# Side-chain changes in a minibinder against translation initiation factor IF-1

The target was translation initiation factor IF-1 from the Terrabacteria group.

Target sequence: MPRKARYREREKEGEGKKKETIEADGTIIKALPNAMFRVRLDTGHEVLAHISGKMRVYYIRILLGDRVRVELSPYDLTRGRITYRYK

Starting binder sequence: MDEKKVEKAKKRLLELLLELYDFLEENGEEKNANVLKVIYLLIKYGGGQPEVIYSSVKSIKDFIKKVREGGVKDEELFKEVDKARKEFLKALQ

The two are predicted to dock like this:
């Protein structure tokens, strides 16, 4: 077993960790009221996500089956914010 | 549920997941390595949300199956990860 395998042991951000948000890719599996969506992450985990204010301002349309990037809430990892729609 | 046992099993699993991550990167499996990173983080930071922990740990089995089907394997490491996964799930009961 290789020892130097490392969990990125801190890639030097040994001091800064204050914005370690979990970003994950997923697929829209259900559209809900109020611009909310259920997203299945590539991990298999499902989250409830809303579109970002920026995407709303730019009228980015999210449809069933779209691939998206979600930023998970550090306060509730079952919730997130859709920050990008892949083509 | 014994919290000391849970934390010990969690730490062992997380250590092995980092080894798996490095293995995937060394073998050019960037997409799978990124997926594993998210699983790792959900387990590491999901302590206040048991359902997040549970679903994430359970997903490791299917994840490894997917990696194996892609032709990249280290069966000894996969066995150790699966053993740690089972032990952590057992400790959570």
């Amino acid at each position: 077993m290789p020892r130097k395998a490392r969990y990125r042991e801190r890639e030097k951000e040994g001091e800064g960790k204050k914005k370690e948000t979990i970003e994950a890719d997923g697929t829209i599996i259900k559209a809900l009221p109020n611009a909310m969506f259920r997203v299945r992450l590539d991990t298999g985990h499902e989250v409830l996500a809303h579109i970002s204010g920026k995407m709303r301002v730019y009228y980015i349309r999210i449809l069933l089956g779209d691939r998206v990037r979600v930023e998970l809430s550090p306060y509730d990892l079952t919730r997130g914010r859709i920050t990008y729609r892949y083509k | 549920m014994d919290e000391k046992k849970v934390e010990k099993a969690k730490k062992r699993l997380l250590e092995l997941l980092l080894e798996l991550y490095d293995f995937l990167e060394e073998n050019g499996e960037e997409k799978n390595a990124n997926v594993l990173k998210v699983i790792y983080l959900l387990i590491k930071y999901g302590g206040g949300q048991p359902e997040v922990i549970y679903s994430s740990v359970k997903s490791i089995k299917d994840f490894i199956k997917k990696v194996r089907e892609g032709g990249v394997k280290d069966e000894e490491l996969f066995k150790e990860v699966d053993k740690a996964r089972k032990e952590f799930l057992k400790a959570l009961q």

All structures and effects described here came from computation, and none was measured experimentally.

## 1. L42K

The change L42K, in binder helix 2, sharply decreased predicted affinity. Leucine had rested against target H45 and L77, whereas the lysine variant could not be placed reliably on the target. Burying a charge in this largely nonpolar site was probably costly.

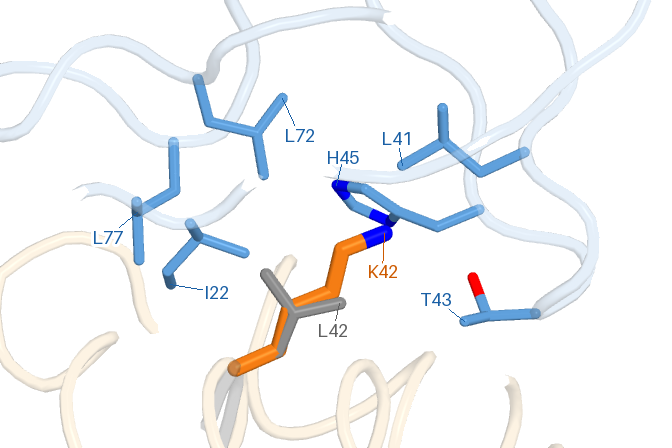
L42K laid onto the earlier design's pose, with the old side chain in gray, the new one in orange and target I22, L41, T43, H45, L72 and L77 in blue. Here and below, any dashes link polar atoms that lie close in one sampled model; only those that persist from model to model count as bonds in the text.

## 2. Y21W

Predicted affinity was essentially unchanged by Y21W in helix 1. Tyrosine had made no consistent contact, while tryptophan lay against target Y7. Binder L18 and D22 also reached target K4, and binder E25 reached target R3. These additions brought no net benefit, and the baseline was kept.

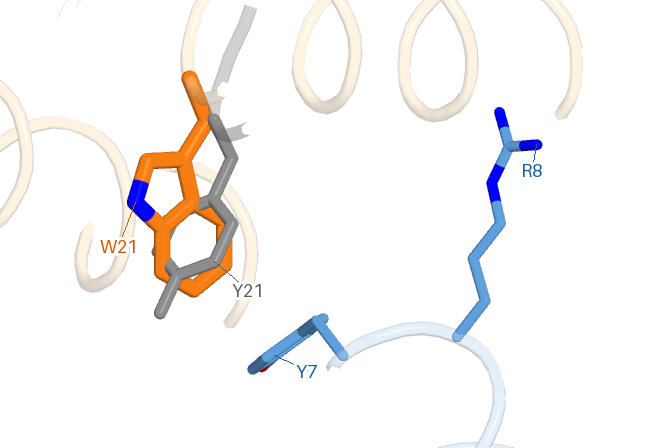
Y21W with target Y7 and R8.

## 3. I64M

With I64M in helix 3, predicted affinity stayed near the baseline. The binder shifted, but neither side chain steadily engaged the target, consistent with a position outside the interface. The change was not retained.

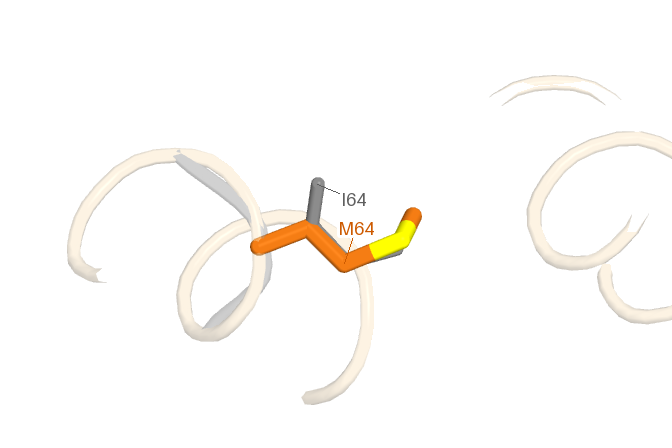
I64M, with the old binder laid onto the new pose and no target residue close enough to draw.

## 4. V35A

V35A in helix 2 caused a large decrease in predicted affinity. Valine had contacted target D42 and T43, and with alanine no dependable binding arrangement emerged. Since alanine generally suits helices, the likelier cause was loss of the packing supplied by valine's methyl groups.

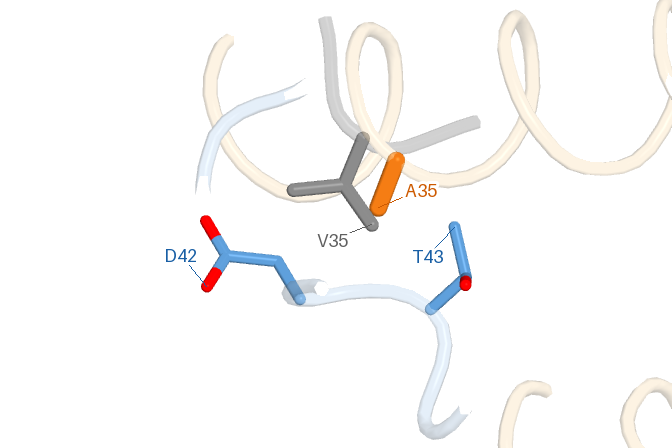
V35A with target D42 and T43.

## 5. E19K

The charge reversal E19K in helix 1 left predicted affinity about the same. Neither residue held a persistent target contact in this background, although the binder's placement changed. Glutamate was kept.

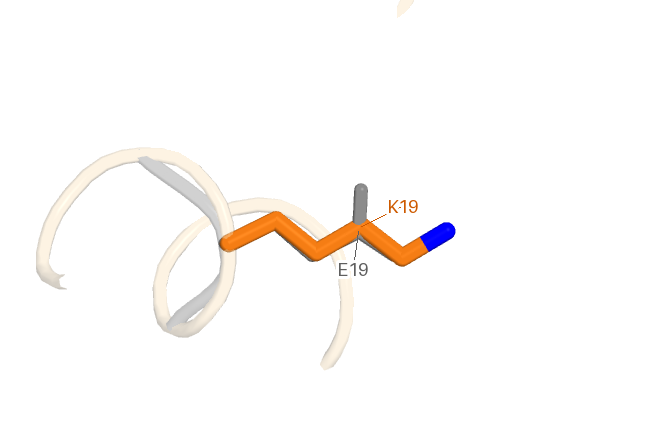
E19K, with the old binder laid onto the new pose and no target residue within drawing range.

## 6. L42I

Predicted affinity decreased steeply with L42I. Leucine's contacts with target H45 and L77 gave way to a complex of uncertain geometry. Isoleucine has the same size and similar hydrophobicity but branches closer to the backbone, which suggested that this site was sensitive to shape.

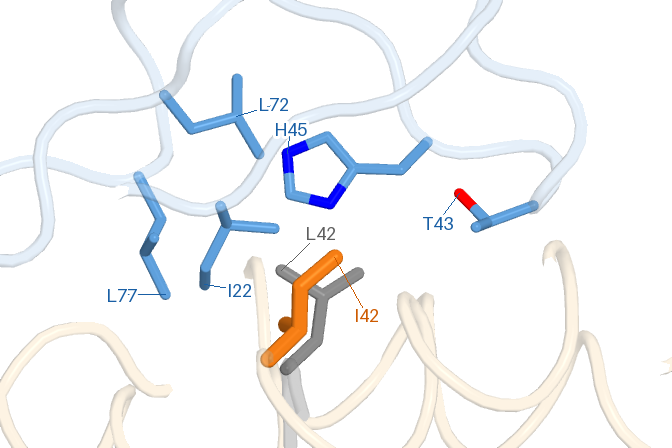
L42I with target I22, T43, H45, L72 and L77.

## 7. S55Q

S55Q in helix 3 increased predicted affinity and became the new baseline. Serine had hydrogen-bonded to target H45, whereas the longer glutamine lay against it. Hydrogen bonds appeared between the binder's V52 backbone and target H45, and between binder S59 and the target's T43 backbone. The gain plausibly came from a better seating of the helix, which outweighed the lost serine bond.

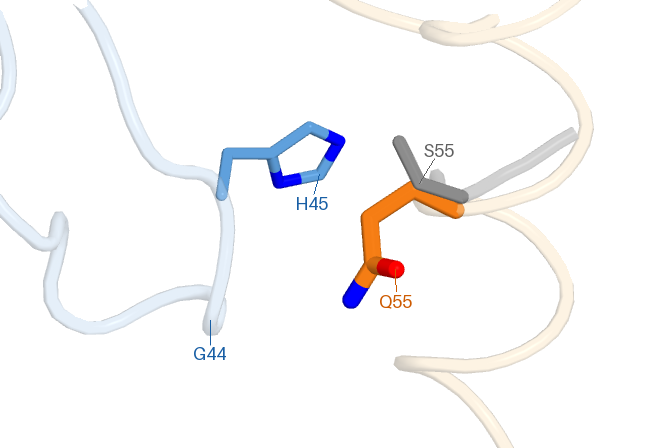
S55Q with target G44 and H45.

## 8. E51T

Relative to the new baseline, E51T in helix 3 decreased predicted affinity. Glutamate had touched target T78, a contact the shorter threonine did not maintain. The hydrogen bonds from binder V52 and S59 also disappeared, suggesting that E51 helped to position this helix.

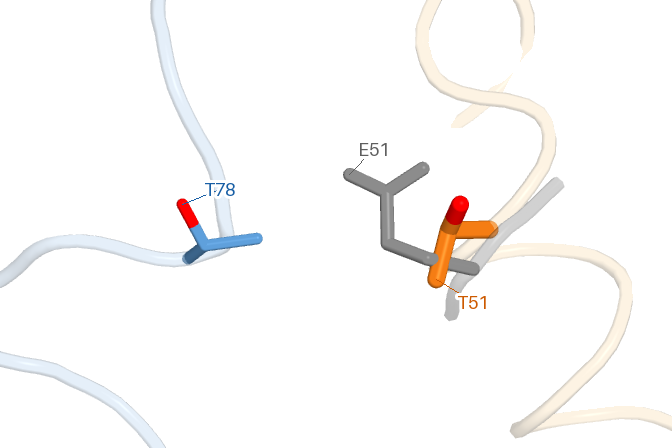
E51T with target T78.

## 9. V38L

A large decrease in predicted affinity followed V38L in helix 2. Leucine preserved valine's contacts with target A24 and T43 and added target L41, while binder Y45 reached target I22. However, the binder moved, and its S59 lost the bond to the target's T43 backbone. The extra bulk may have displaced the binder from a site that valine already filled.

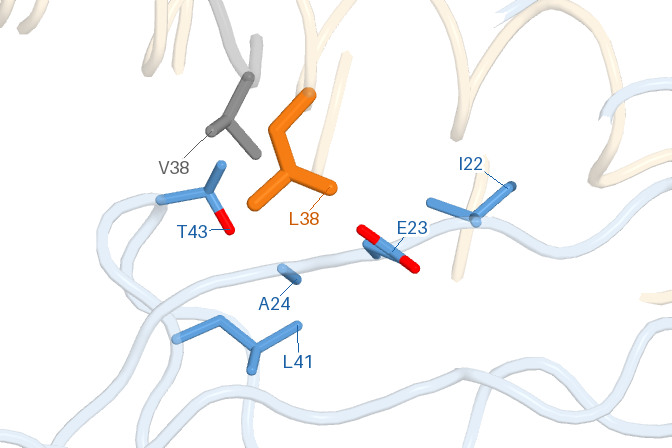
V38L with target I22, E23, A24, L41 and T43.

## 10. L42I

L42I, now made in the baseline carrying S55Q, again greatly decreased predicted affinity. Isoleucine contacted target L72 instead of H45 and L77, the binder shifted, and its V52 backbone lost the bond to target H45. This supported the inference that the position of the branch mattered.

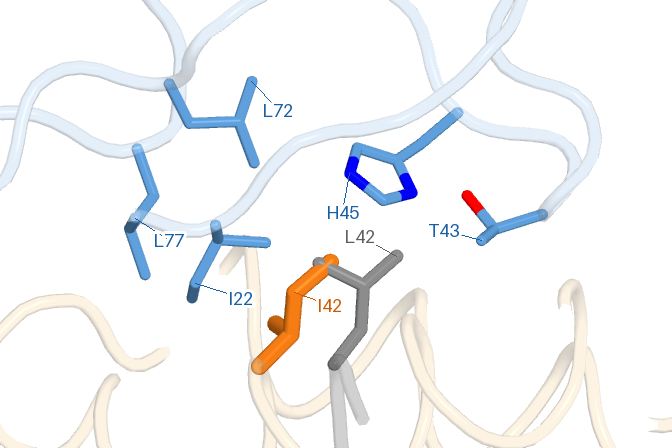
L42I with target I22, T43, H45, L72 and L77.

## 11. K8E

Predicted affinity increased with K8E in helix 1, and the change joined S55Q in the baseline. Neither lysine nor glutamate contacted the target consistently, but a salt bridge formed between binder K37 and target E20. A more negative binder may have suited a target rich in lysine and arginine, although the contacts did not reveal how the effect arose.

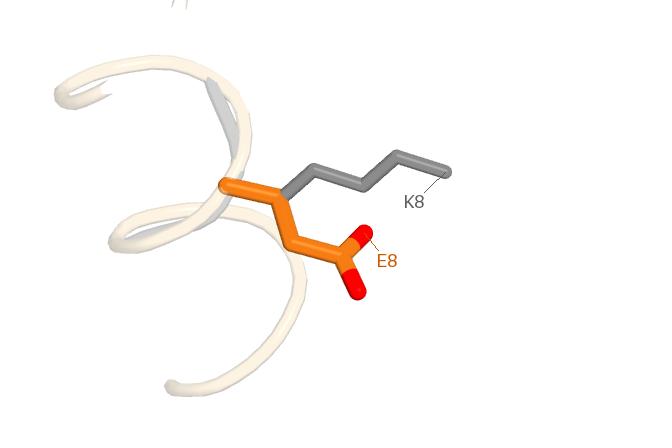
K8E, with the old binder laid onto the new pose and no target residue near enough to show.

## 12. E76K

E76K in helix 4 strongly decreased predicted affinity. The position had no lasting target contact before or after. Nevertheless, binder K37 lost its salt bridge to target E20, and target E11 lost its hydrogen bond with binder Y40 and its salt bridge with binder K44. The effect was presumably indirect, perhaps through added positive charge or a disturbance of the binder's fold.

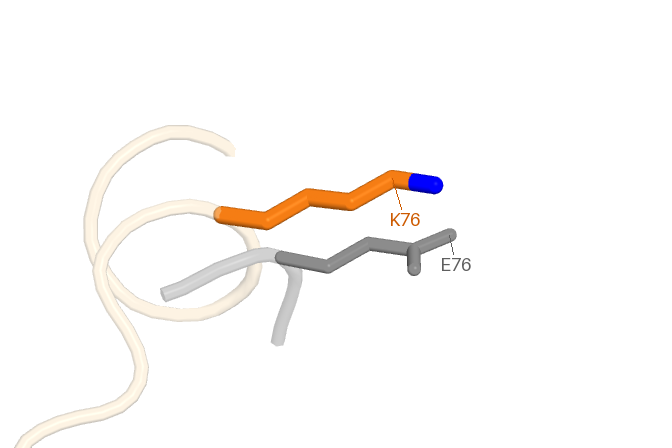
E76K, with no target residue close enough to draw.

## 13. L42F

The aromatic replacement L42F decreased predicted affinity. Phenylalanine kept the contacts with target H45 and L77 and extended to target L41 and L72. Yet the binder was repositioned, its L18 and Y40 left target Y7, and its K37 separated from target E20. The larger ring apparently gained local contact at the expense of the fit elsewhere.

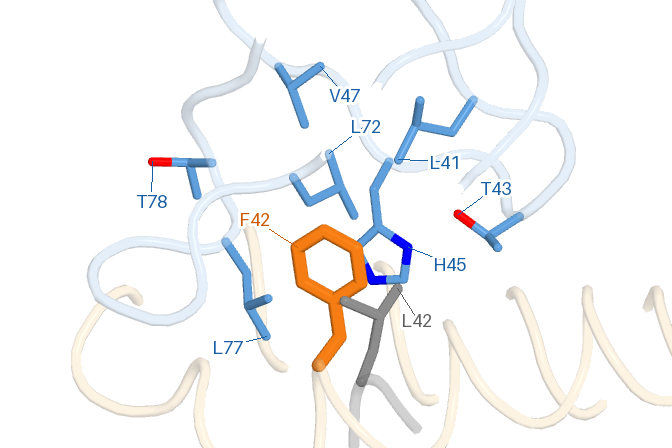
L42F with target L41, T43, H45, V47, L72, L77 and T78.

## 14. P50E

P50E, at the start of helix 3, produced a steep decrease in predicted affinity. Neither residue steadily touched the target, but the binder moved. Its Y40 lost contact with target Y7 and E11, and its K37 lost the bridge to target E20. Proline's restricted backbone may have fixed the turn between helices 2 and 3.

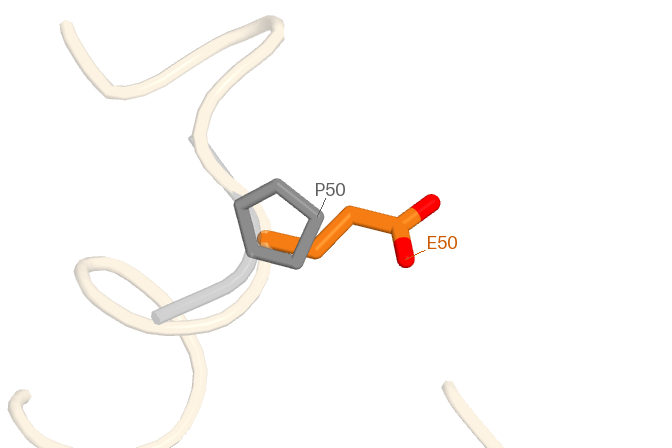
P50E, with no target residue within drawing range.

## 15. V52K

With V52K in helix 3, predicted affinity decreased greatly. Valine had leaned on target L77 while its backbone hydrogen-bonded to target H45, and the variant yielded no trustworthy model of the complex. A long, charged side chain was probably ill suited to this nonpolar contact.

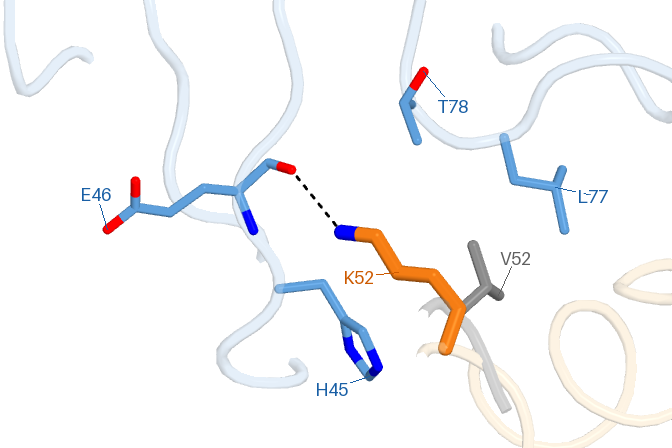
V52K with target H45, E46, L77 and T78.

## 16. L18F

L18F in helix 1 decreased predicted affinity by a wide margin. Leucine had nestled against K4, Y7 and R8 of the target helix, whereas phenylalanine met target R3 instead. Binder Y40 also left target Y7, and binder K37 lost its bridge to target E20. The rigid ring seemed not to fit the space that leucine had occupied.

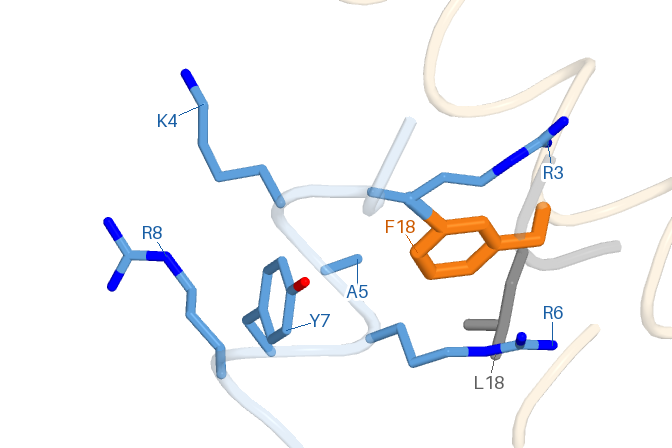
L18F with target R3, K4, A5, R6, Y7 and R8.

## The resulting design and the target's preferences

The best design carried S55Q and K8E. Its predicted affinity was far higher than that of the starting binder, and its interface was modelled with confidence.

Final binder sequence: MDEKKVEEAKKRLLELLLELYDFLEENGEEKNANVLKVIYLLIKYGGGQPEVIYQSVKSIKDFIKKVREGGVKDEELFKEVDKARKEFLKALQ

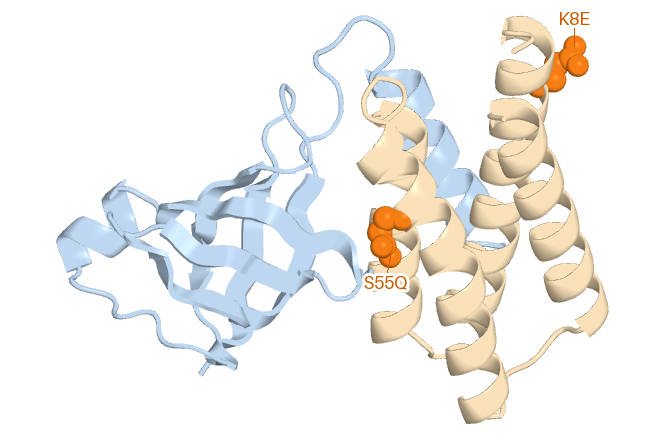
The whole final complex, with the target in pale blue, the binder in pale orange and the side chains that differ from the start as orange spheres.

The predictions favored a closely fitted aliphatic center: binder V35 against target D42 and T43, binder V38 against target A24 and T43, and binder L42 and V52 around target H45 and L77. Leucine outperformed lysine, isoleucine and phenylalanine at binder position 42. It was also preferred to phenylalanine at position 18, facing the target helix.

Around this center, the favored design used polar side chains. In binder helix 3, glutamine at position 55 covered target G44 and H45, while binder S56 and S59 hydrogen-bonded to target H45 and T43, respectively. Binder Q49 bonded to target D76 and the L77 backbone. Binder K37 paired with target E20, and binder Y40 and K44 with target E11, while the acidic binder residues E19, D22 and E25 faced target R3 and K4. Most of these positions were not varied, and E19K had been neutral in the starting design, so their individual contributions remained uncertain.

Overall, the predictions favored keeping the binder's central valines and leucines, with proline at position 50, glutamine at 55, and glutamate at 8, 51 and 76. They disfavored lysine at the nonpolar contacts and changes in size or branching there, even when a larger side chain touched more of the target.